# A nanobody against a blue copper domain, edit by edit

The starting design was a 113-residue nanobody (VHH), modelled against a patch of loops on a blue (type 1) copper domain-containing protein from Hyphomicrobiales. The structures, and every verdict on whether binding rose, fell or held, came from computation rather than measurement. Both chains are numbered sequentially, without an antibody numbering scheme.

Target: MPVVEISQFKYNPPDLVIEVGDAVEWINRDASGHTATRIAAPTFDTGPLARNETSRAITFPSASDAAGFEYFCSPHPFMKGRIIVTLPGTNSASYSLSAATAHHEHLQSEE

Starting nanobody: QVQLQESGGGLVQPGGSLRLSCAASGTTLEDYATGWYRQAPGKERELVASIDNFGIIDYAESVEGRFTISRDNVKNTLYLQMNSLKPEDTAMYYCRDFDTDSWGQGTQVTVSS

Structure prediction before any mutation:
């Protein structure tokens, strides 16, 4: 499970790449309380995290576009982060599926 | 457009004191988080002290009890009062505005016998 560390008024990493279905936790290392808050869909909010507090896990069931899901710290809105959520197998080099494999996957999506 | 100007560095004997100033323009220090960093020769820049927009203060362990960060909102100036200085405190000291990620040019502090 990826963990975003909050230190020196920054999210580390500021841009996190994950796959659909992954969860993320945040841990605060600063004396100042921090959140990871997104008010646009998909919404989430860790609530205030004290020093060395770890948030609940937040699950990302849907892919994002390349801009990702932006979030901020509610008390410190200048602190910005992004979660970029990709389809499985797309985080590295491009993959080509054979015509037979791609055809099979298409049939499985019909319920 | 954010400008940060450090001053107050110099040469001082161990056990001595200095007060650093960081005058800011193009930003309002009390609205954001600001802090002091230092960089000794051959080392990475490290956070020394910070103060956020709510007045929450943090210190590096190595300076806690000896250094005091403060902010004058009328003068829009950040301060670092450094007491009981040690040779290990020798470094270039920088102020940073966390909102714009802006840095000053630095002021040298040298502590030597």
């Amino acid at each position: 499970m990826p963990v975003v560390e909050i230190s020196q008024f920054k999210y580390n990493p500021p841009d996190l790449v994950i796959e659909v279905g992954d969860a993320v936790e945040w841990i605060n290392r600063d004396a100042s309380g921090h959140t990871a808050t997104r008010i646009a869909a998909p919404t989430f909010d860790t609530g205030p995290l004290a020093r060395n507090e770890t948030s609940r896990a937040i699950t990302f069931p849907s892919a994002s576009d390349a801009a990702g899901f932006e979030y901020f710290c509610s008390p410190h809105p200048f602190m910005k982060g992004r979660i970029i959520v990709t389809l499985p197998g797309t985080n590295s080099a491009s993959y080509s599926l054979s015509a037979a494999t791609a055809h099979h996957e298409h049939l499985q999506s019909e319920e | 457009q954010v400008q940060l100007q450090e001053s107050g560095g110099g040469l001082v004997q161990p056990g001595g004191s200095l007060r650093l100033s960081c005058a800011a323009s193009g930003t309002t220090l009390e609205d954001y988080a600001t802090g002091w960093y230092r960089q000794a020769p051959g080392k990475e820049r490290e956070l020394v002290a910070s103060i956020d927009n709510f007045g929450i203060i943090d210190y590096a362990e190595s300076v806690e009890g000896r250094f005091t960060i403060s902010r004058d909102n009328v003068k829009n100036t950040l301060y670092l009062q450094m007491n009981s200085l040690k040779p290990e405190d020798t470094a270039m000291y920088y102020c940073r505005d966390f909102d714009t990620d802006s840095w000053g040019q630095g002021t040298q502090v040298t502590v030597s016998s």

In CDR1, Tyr32 lay against the target's Phe78 and Ala33 against its Phe9. In CDR2, Asp52 touched Phe9 and hydrogen-bonded to Ser32 and His76, while Asn53 and Phe54 met Pro75. The binder's Ile56 and Asp58 rested on Ala31, with Asp58 also forming a salt bridge to Arg51.

From CDR3, Phe98 covered the target's Gln8 and Phe9, Asp99 touched Phe78, and Asp101 paired with Lys10, which also lay near the binder's like-charged Arg96. Framework residues Tyr37 and Leu47 met Gln8.

At each step a script edited the best design so far, called the parent. Edited positions always belong to the binder, and their contact partners to the target.

## Step 1: Asp52Leu, Phe54Glu, Phe98Ala

These edits replaced the aspartate bonded to Ser32 and His76, the ring on Pro75, and the ring over Gln8 and Phe9. Under them, predicted affinity fell sharply, and the complex could not be modelled reliably. Leucine's side chain cannot hydrogen-bond, and neither glutamate nor alanine offers an aromatic face, so any of these losses could have mattered.

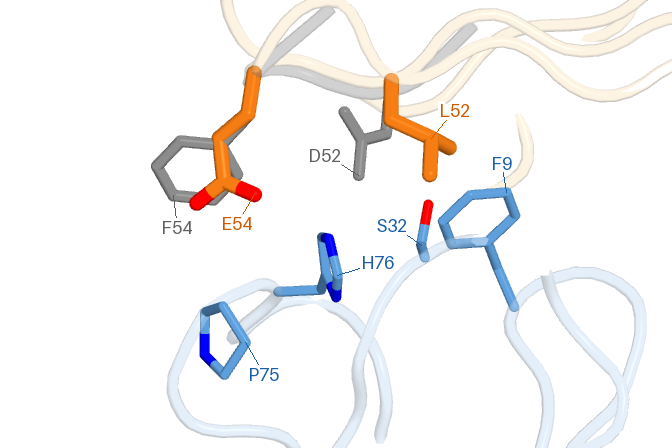
Asp52Leu and Phe54Glu laid onto the parent's pose near Phe9, Ser32, Pro75 and His76, with old side chains gray, new ones orange and target residues blue. Throughout, dashed lines are the polar contacts of just the one model drawn; the text follows the consensus of the predictions, so the two can differ.

## Step 2: Ile56Val

Ile56, in CDR2, rested on Ala31. Carrying valine, the binder was essentially unchanged in predicted binding, and the parent was kept. Val56 still reached Ala31, suggesting that isoleucine's extra carbon contributed little.

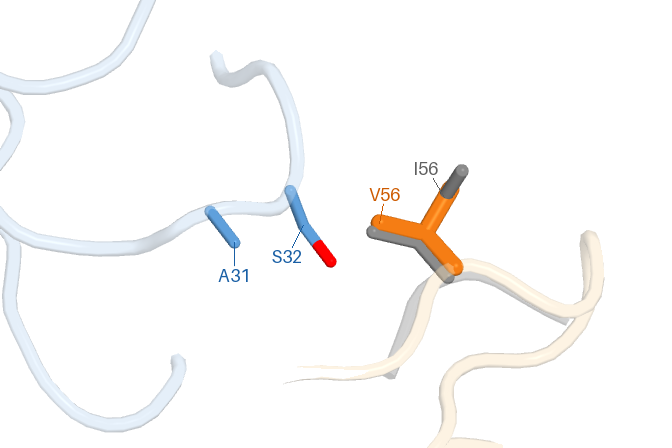
Ile56Val beside the target's Ala31 and Ser32.

## Step 3: Ile57Lys, Asp58Ile, Phe98Pro

Ile57 only grazed Ala31, Asp58 paired with Arg51, and Phe98 covered Gln8 and Phe9. The predicted call was much weaker binding, and no dependable pose emerged. Removing the acid while adding a lysine probably suited Arg51 poorly, though proline could also have distorted CDR3.

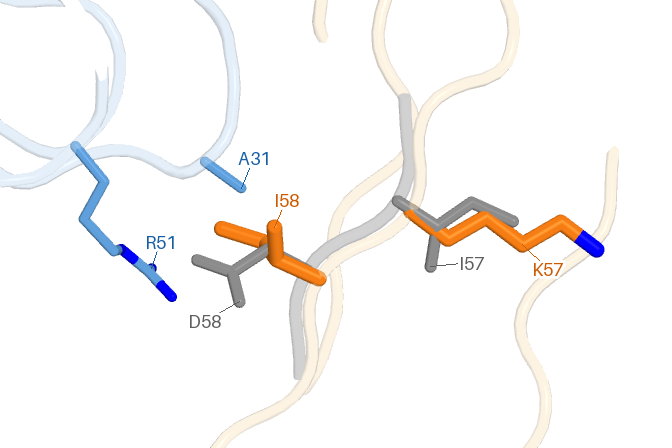
Asp58Ile and Ile57Lys laid onto the parent's pose near the target's Ala31 and Arg51.

## Step 4: Phe98Tyr

This edit added a hydroxyl to the CDR3 ring on Gln8 and Phe9. Predicted affinity held steady, so the parent remained. Tyr98 kept the same partners, and the shared ring evidently sufficed. Elsewhere, the binder's Ile56 reached Ser32 and its Arg96 hydrogen-bonded to Gln8, while Leu47 lost touch with Gln8.

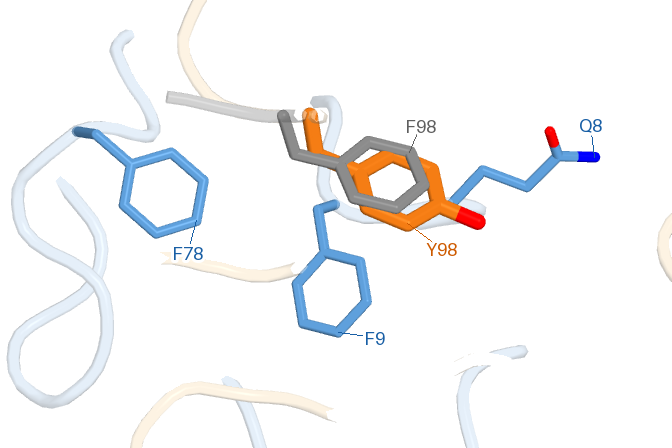
Phe98Tyr with the target's Gln8, Phe9 and Phe78.

## Step 5: Tyr32Gly, Ser50Gln, Asp58Ser

Tyr32 lay against Phe78, Ser50 brushed Phe9, and Asp58 met Ala31 and Arg51. With these edits the binder was badly impaired in predicted binding, and its placement became uncertain. The salt bridge was again a plausible casualty, but crowding at position 50 or a looser CDR1 could equally have contributed.

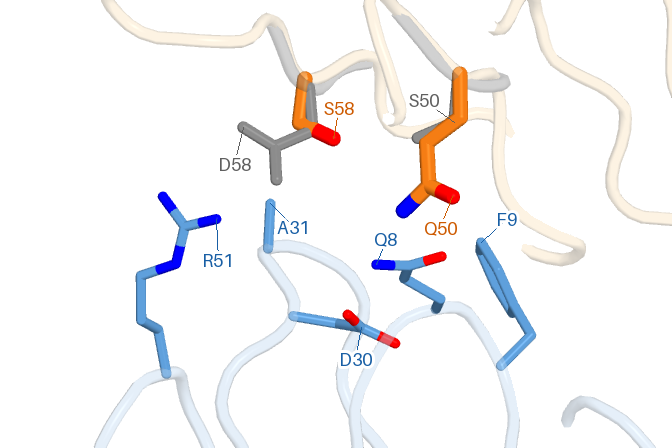
Asp58Ser and Ser50Gln laid onto the parent's pose near the target's Gln8, Phe9, Asp30, Ala31 and Arg51.

## Step 6: Ala33Thr

Ala33, in CDR1, presented its methyl group to Phe9. The edit was predicted to enhance binding, and this design became the parent.

Thr33 touched both Phe9 and Phe78, so its small branched side chain probably filled space between the rings that alanine could not. The interface shifted as well. The binder's Asp58 gained a hydrogen bond to the Ala31 backbone, though it came close to the like-charged Asp30. Its Tyr32 let go of Phe78 and its Tyr37 of Gln8, apparently affordable losses.

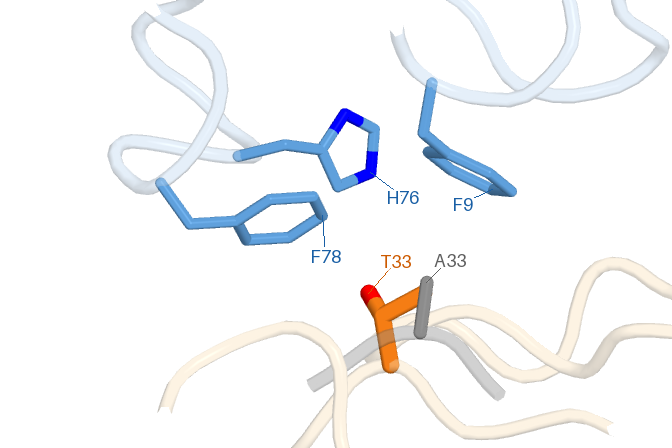
Ala33Thr with the target's Phe9, His76 and Phe78.

## Step 7: Ile56Val

In the Thr33 parent, Ile56 touched both Ala31 and Ser32. With valine, predicted affinity stayed about level, and the edit was not kept. Val56 reached the same residues, so either branched side chain seemed to fit.

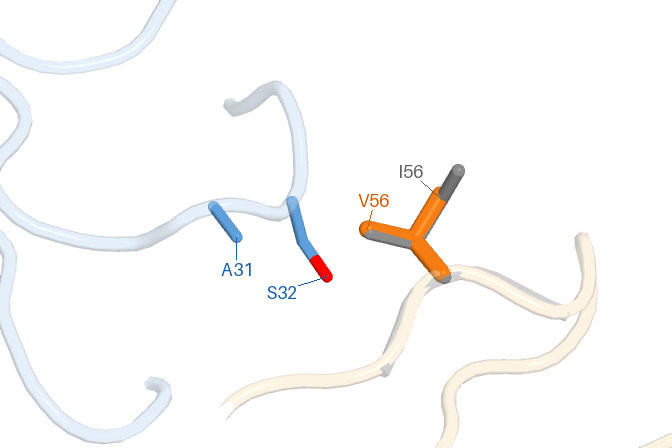
Ile56Val against the target's Ala31 and Ser32.

## Step 8: Asp52Gly, Phe54Leu, Ile56Tyr

The old CDR2 side chains bonded to Ser32 and His76, covered Pro75, and rested on Ala31 and Ser32, respectively. The variant was far poorer in predicted binding and had no trustworthy pose. Glycine removed the carboxylate at position 52, a likely cost, although the lost ring at 54 and added bulk at 56 were also suspects.

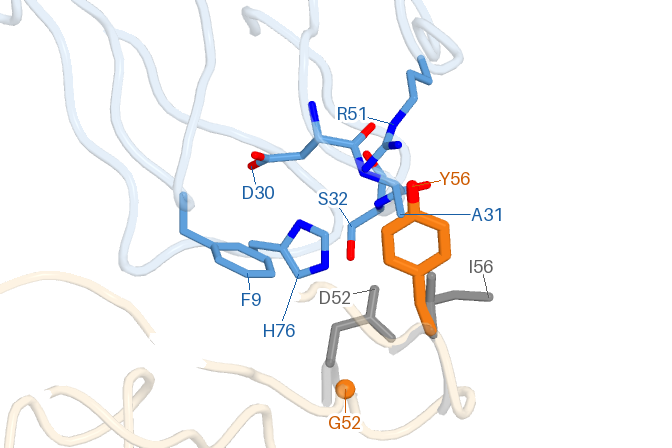
Ile56Tyr and Asp52Gly laid onto the parent's pose near the target's Phe9, Asp30, Ala31, Ser32, Arg51 and His76.

## Step 9: Tyr32Asn, Asn53Gln, Ile56Val

Tyr32 no longer had a stable partner, Asn53 hydrogen-bonded to the Pro75 backbone and to His76, and Ile56 lay on Ala31 and Ser32. The prediction was stronger binding, and all three edits passed into the new parent.

Asn32 remained free, Gln53 kept the same hydrogen bonds, and Val56 kept the same packing, so the contacts did not explain the gain. Glutamine's longer reach may have eased the bonding geometry. Valine alone had been neutral, which pointed toward the other edits or the combination.

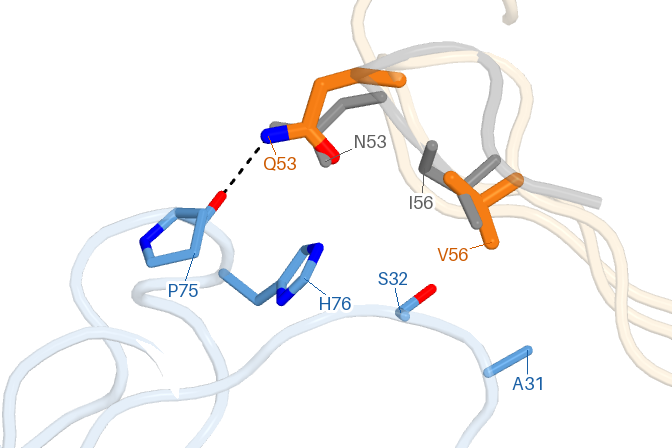
Asn53Gln and Ile56Val with the target's Ala31, Ser32, Pro75 and His76.

## Step 10: Ser50Leu, Val56Trp, Asp99Tyr

Ser50 skimmed Phe9, Val56 sat on Ala31 and Ser32, and Asp99 touched Phe78. Under these edits, predicted affinity dropped steeply, and the binder found no well-defined position. Every replacement was larger, making crowding a reasonable guess.

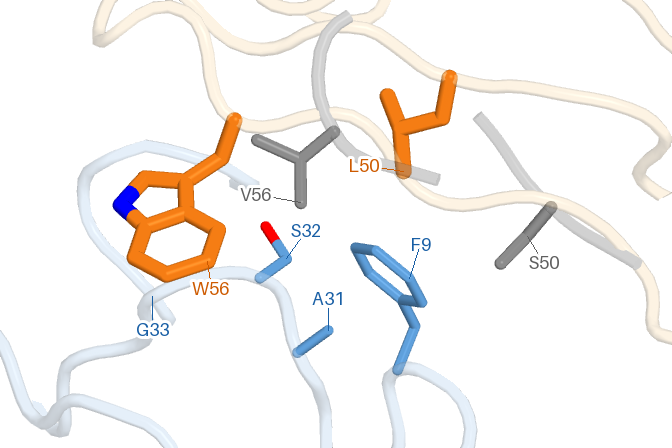
Val56Trp and Ser50Leu near the target's Phe9, Ala31, Ser32 and Gly33.

## Step 11: Ser50Tyr, Val56Ile, Phe98Tyr

Ser50 had only a glancing contact with Phe9, Val56 met Ala31 and Ser32, and Phe98 now lay against Phe9 and Phe78. Carrying these edits, the binder was greatly impaired in predicted binding.

Ile56 and Tyr98 kept their partners, and Tyr50 pressed against Phe9 and hydrogen-bonded to the Ala31 backbone. However, the binder's Asp52 lost its bond to His76, and its Asp58 lost its bond to Ala31 while moving away from Asp30. Since Ile56 and Tyr98 had been tolerated in earlier settings, I suspect Tyr50 displaced CDR2, though it was not tested alone.

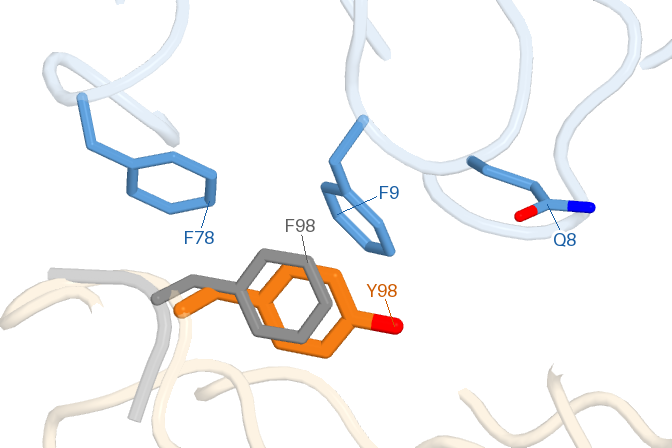
Phe98Tyr beside the target's Gln8, Phe9 and Phe78.

## Step 12: Phe54Tyr, Val56Leu, Ile57Leu

Phe54 covered Pro75, Val56 rested on Ala31 and Ser32, and Ile57 grazed Ala31. The computed verdict was a large reduction in binding.

Tyr54 and Leu57 behaved like their predecessors, but Leu56 left Ala31 and scarcely reached Ser32. The binder's Asp52 also lost Phe9, and its Gln53 lost the bond to His76. Leucine branches farther from the backbone than valine or isoleucine, so these conservative-looking edits may have reseated the loop.

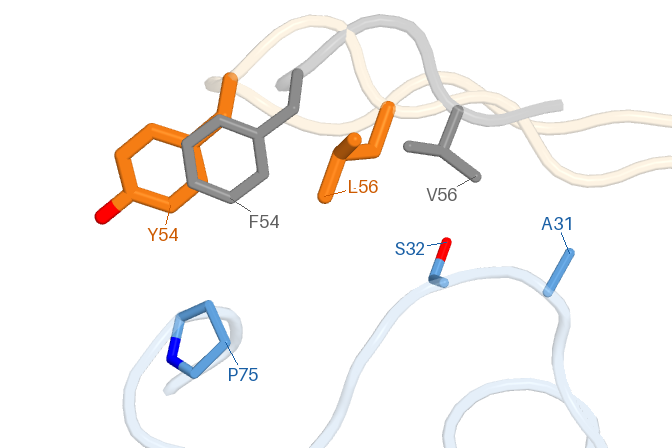
Val56Leu and Phe54Tyr with the target's Ala31, Ser32 and Pro75.

## Step 13: Thr33Leu, Ser50Asp, Val56Thr

Thr33 met Phe9 and Phe78, Ser50 lay at the edge of Phe9, and Val56 touched Ala31 and Ser32. Predicted affinity went down a long way, with no convincing pose. Leucine may have overfilled the space by the rings, while the other edits brought a charge and a hydroxyl toward largely nonpolar groups.

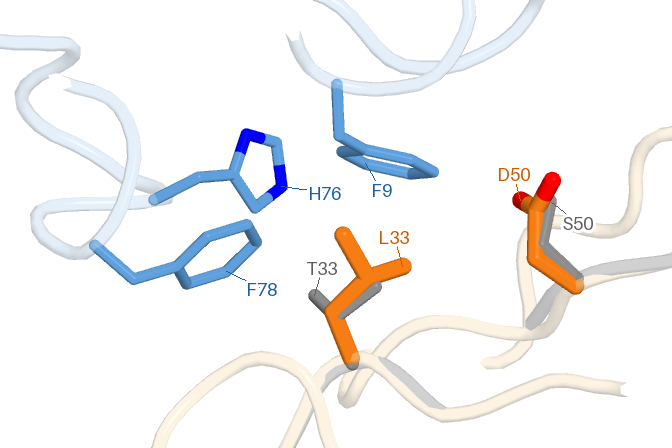
Thr33Leu and Ser50Asp laid onto the parent's pose near the target's Phe9, His76 and Phe78.

## Step 14: Ser50Tyr, Phe98Gln, Asp99Glu

Ser50 brushed Phe9, Phe98 contacted Phe9 and Phe78, and Asp99 touched Phe78. Relative to the parent, this binder was much worse in predicted binding.

Gln98 and Glu99 held Phe78, but position 98 lost Phe9. Tyr50 lay against Phe9 and bonded to the backbone of Ala31 and Ser32. As in step 11, the binder's Asp52 and Asp58 lost their bonds to His76 and Ala31. That repetition strengthened the suspicion that Tyr50 made its contacts at its neighbours' expense.

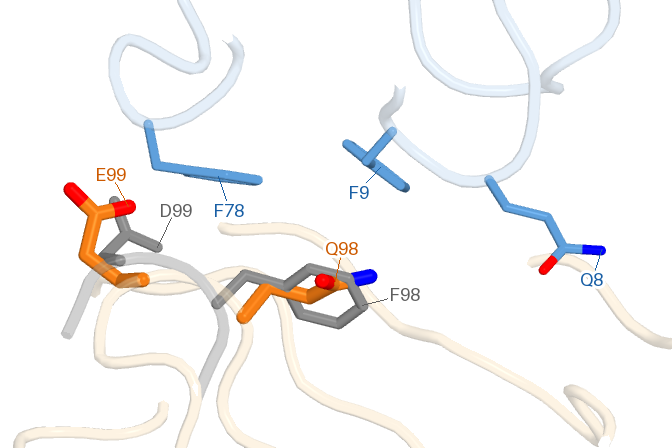
Phe98Gln and Asp99Glu with the target's Gln8, Phe9 and Phe78.

## Step 15: Thr33Asn, Asp58Glu, Asp101Glu

Thr33 touched Phe9 and Phe78, and Asp58 engaged Ala31 and Arg51 close to Asp30. Asp101 by now had no lasting partner. The edits were predicted to reduce binding heavily, and the modelled complex was unreliable. Keeping the charges was not enough: glutamate may have been too long at position 58, or asparagine too polar at 33.

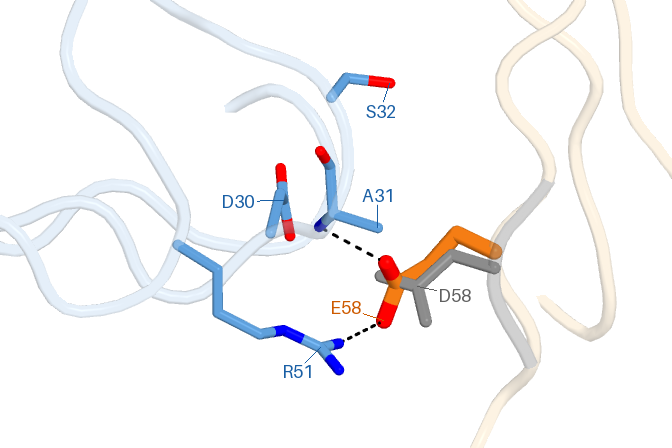
Asp58Glu near the target's Asp30, Ala31, Ser32 and Arg51.

## Step 16: Asp52Glu, Phe54Met, Asp101Phe

Asp52 touched Phe9 and bonded to Ser32 and His76, Phe54 covered Pro75, and Asp101 was unengaged. Under these edits, computed affinity fell markedly and no clear pose remained. A longer acid could have overshot its hydrogen-bond partners, and methionine lacks a flat face to stack on proline.

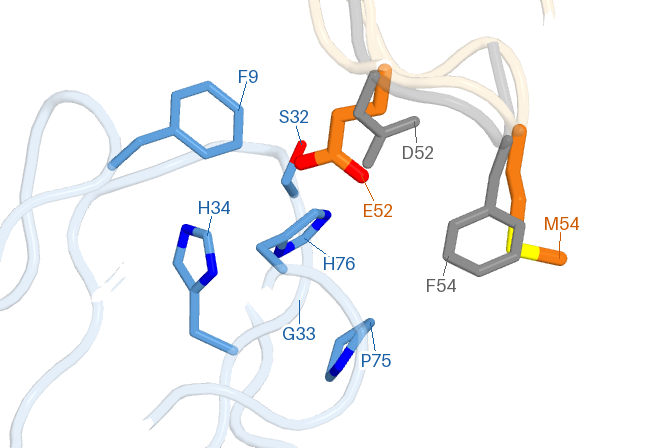
Asp52Glu and Phe54Met laid onto the parent's pose near the target's Phe9, Ser32, Gly33, His34, Pro75 and His76.

## Step 17: Ser50Tyr, Asp58Ala, Asp101His

Ser50 skimmed Phe9, Asp58 held Ala31 and Arg51, and Asp101 had no steady partner. The variant was severely impaired in predicted binding and could not be placed with confidence. Earlier Tyr50 variants had retained both Asp58 and a pose, so losing the salt bridge may have compounded the trouble.

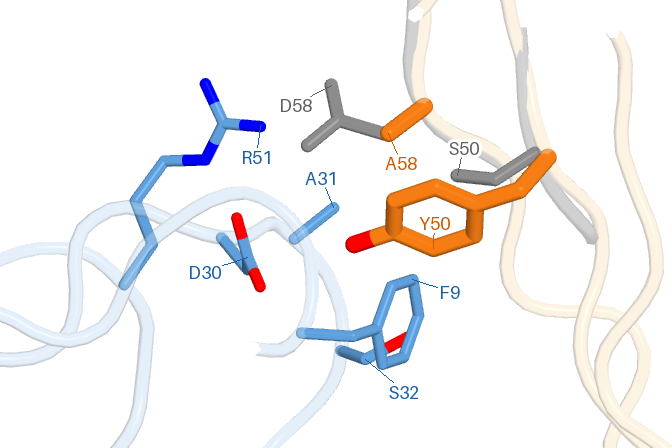
Asp58Ala and Ser50Tyr laid onto the parent's pose near the target's Phe9, Asp30, Ala31, Ser32 and Arg51.

## The resulting design

The best design overall came from step 9 and carried Tyr32Asn, Ala33Thr, Asn53Gln and Ile56Val. Its predicted binding was far better than the starting design's, and its interface was modelled with confidence.

Final nanobody: QVQLQESGGGLVQPGGSLRLSCAASGTTLEDNTTGWYRQAPGKERELVASIDQFGVIDYAESVEGRFTISRDNVKNTLYLQMNSLKPEDTAMYYCRDFDTDSWGQGTQVTVSS

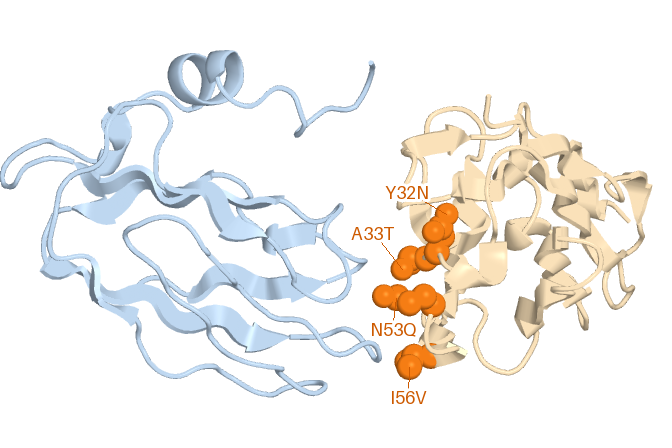
The whole final complex, with the target pale blue, the binder pale orange and side chains that differ from the start as orange spheres.

## What this target wants from a binder

The predictions favored close nonpolar packing against the target's Phe9 and Phe78. This came from a small branched threonine at binder position 33, the only edit shown to help on its own, and an aromatic ring at 98. The binder's Asp99 added contact with Phe78, and its Leu47 met Gln8.

In CDR2, they favored aspartate at 52 for Ser32 and His76, an amide at 53 for His76 and the Pro75 backbone, and phenylalanine at 54 over Pro75. Position 56 suited valine or isoleucine against Ala31 and Ser32, and position 58 suited aspartate for Arg51 and the Ala31 backbone.

The changes to avoid were replacing Asp52 or Asp58, even with glutamate, enlarging Ser50, putting leucine or an aromatic at 56, and removing the ring at 54 or 98. Each appeared only alongside other edits, so the individual blame remains an inference. Overall, the predictions favored modest changes in shape that left the CDR2 hydrogen bonds intact.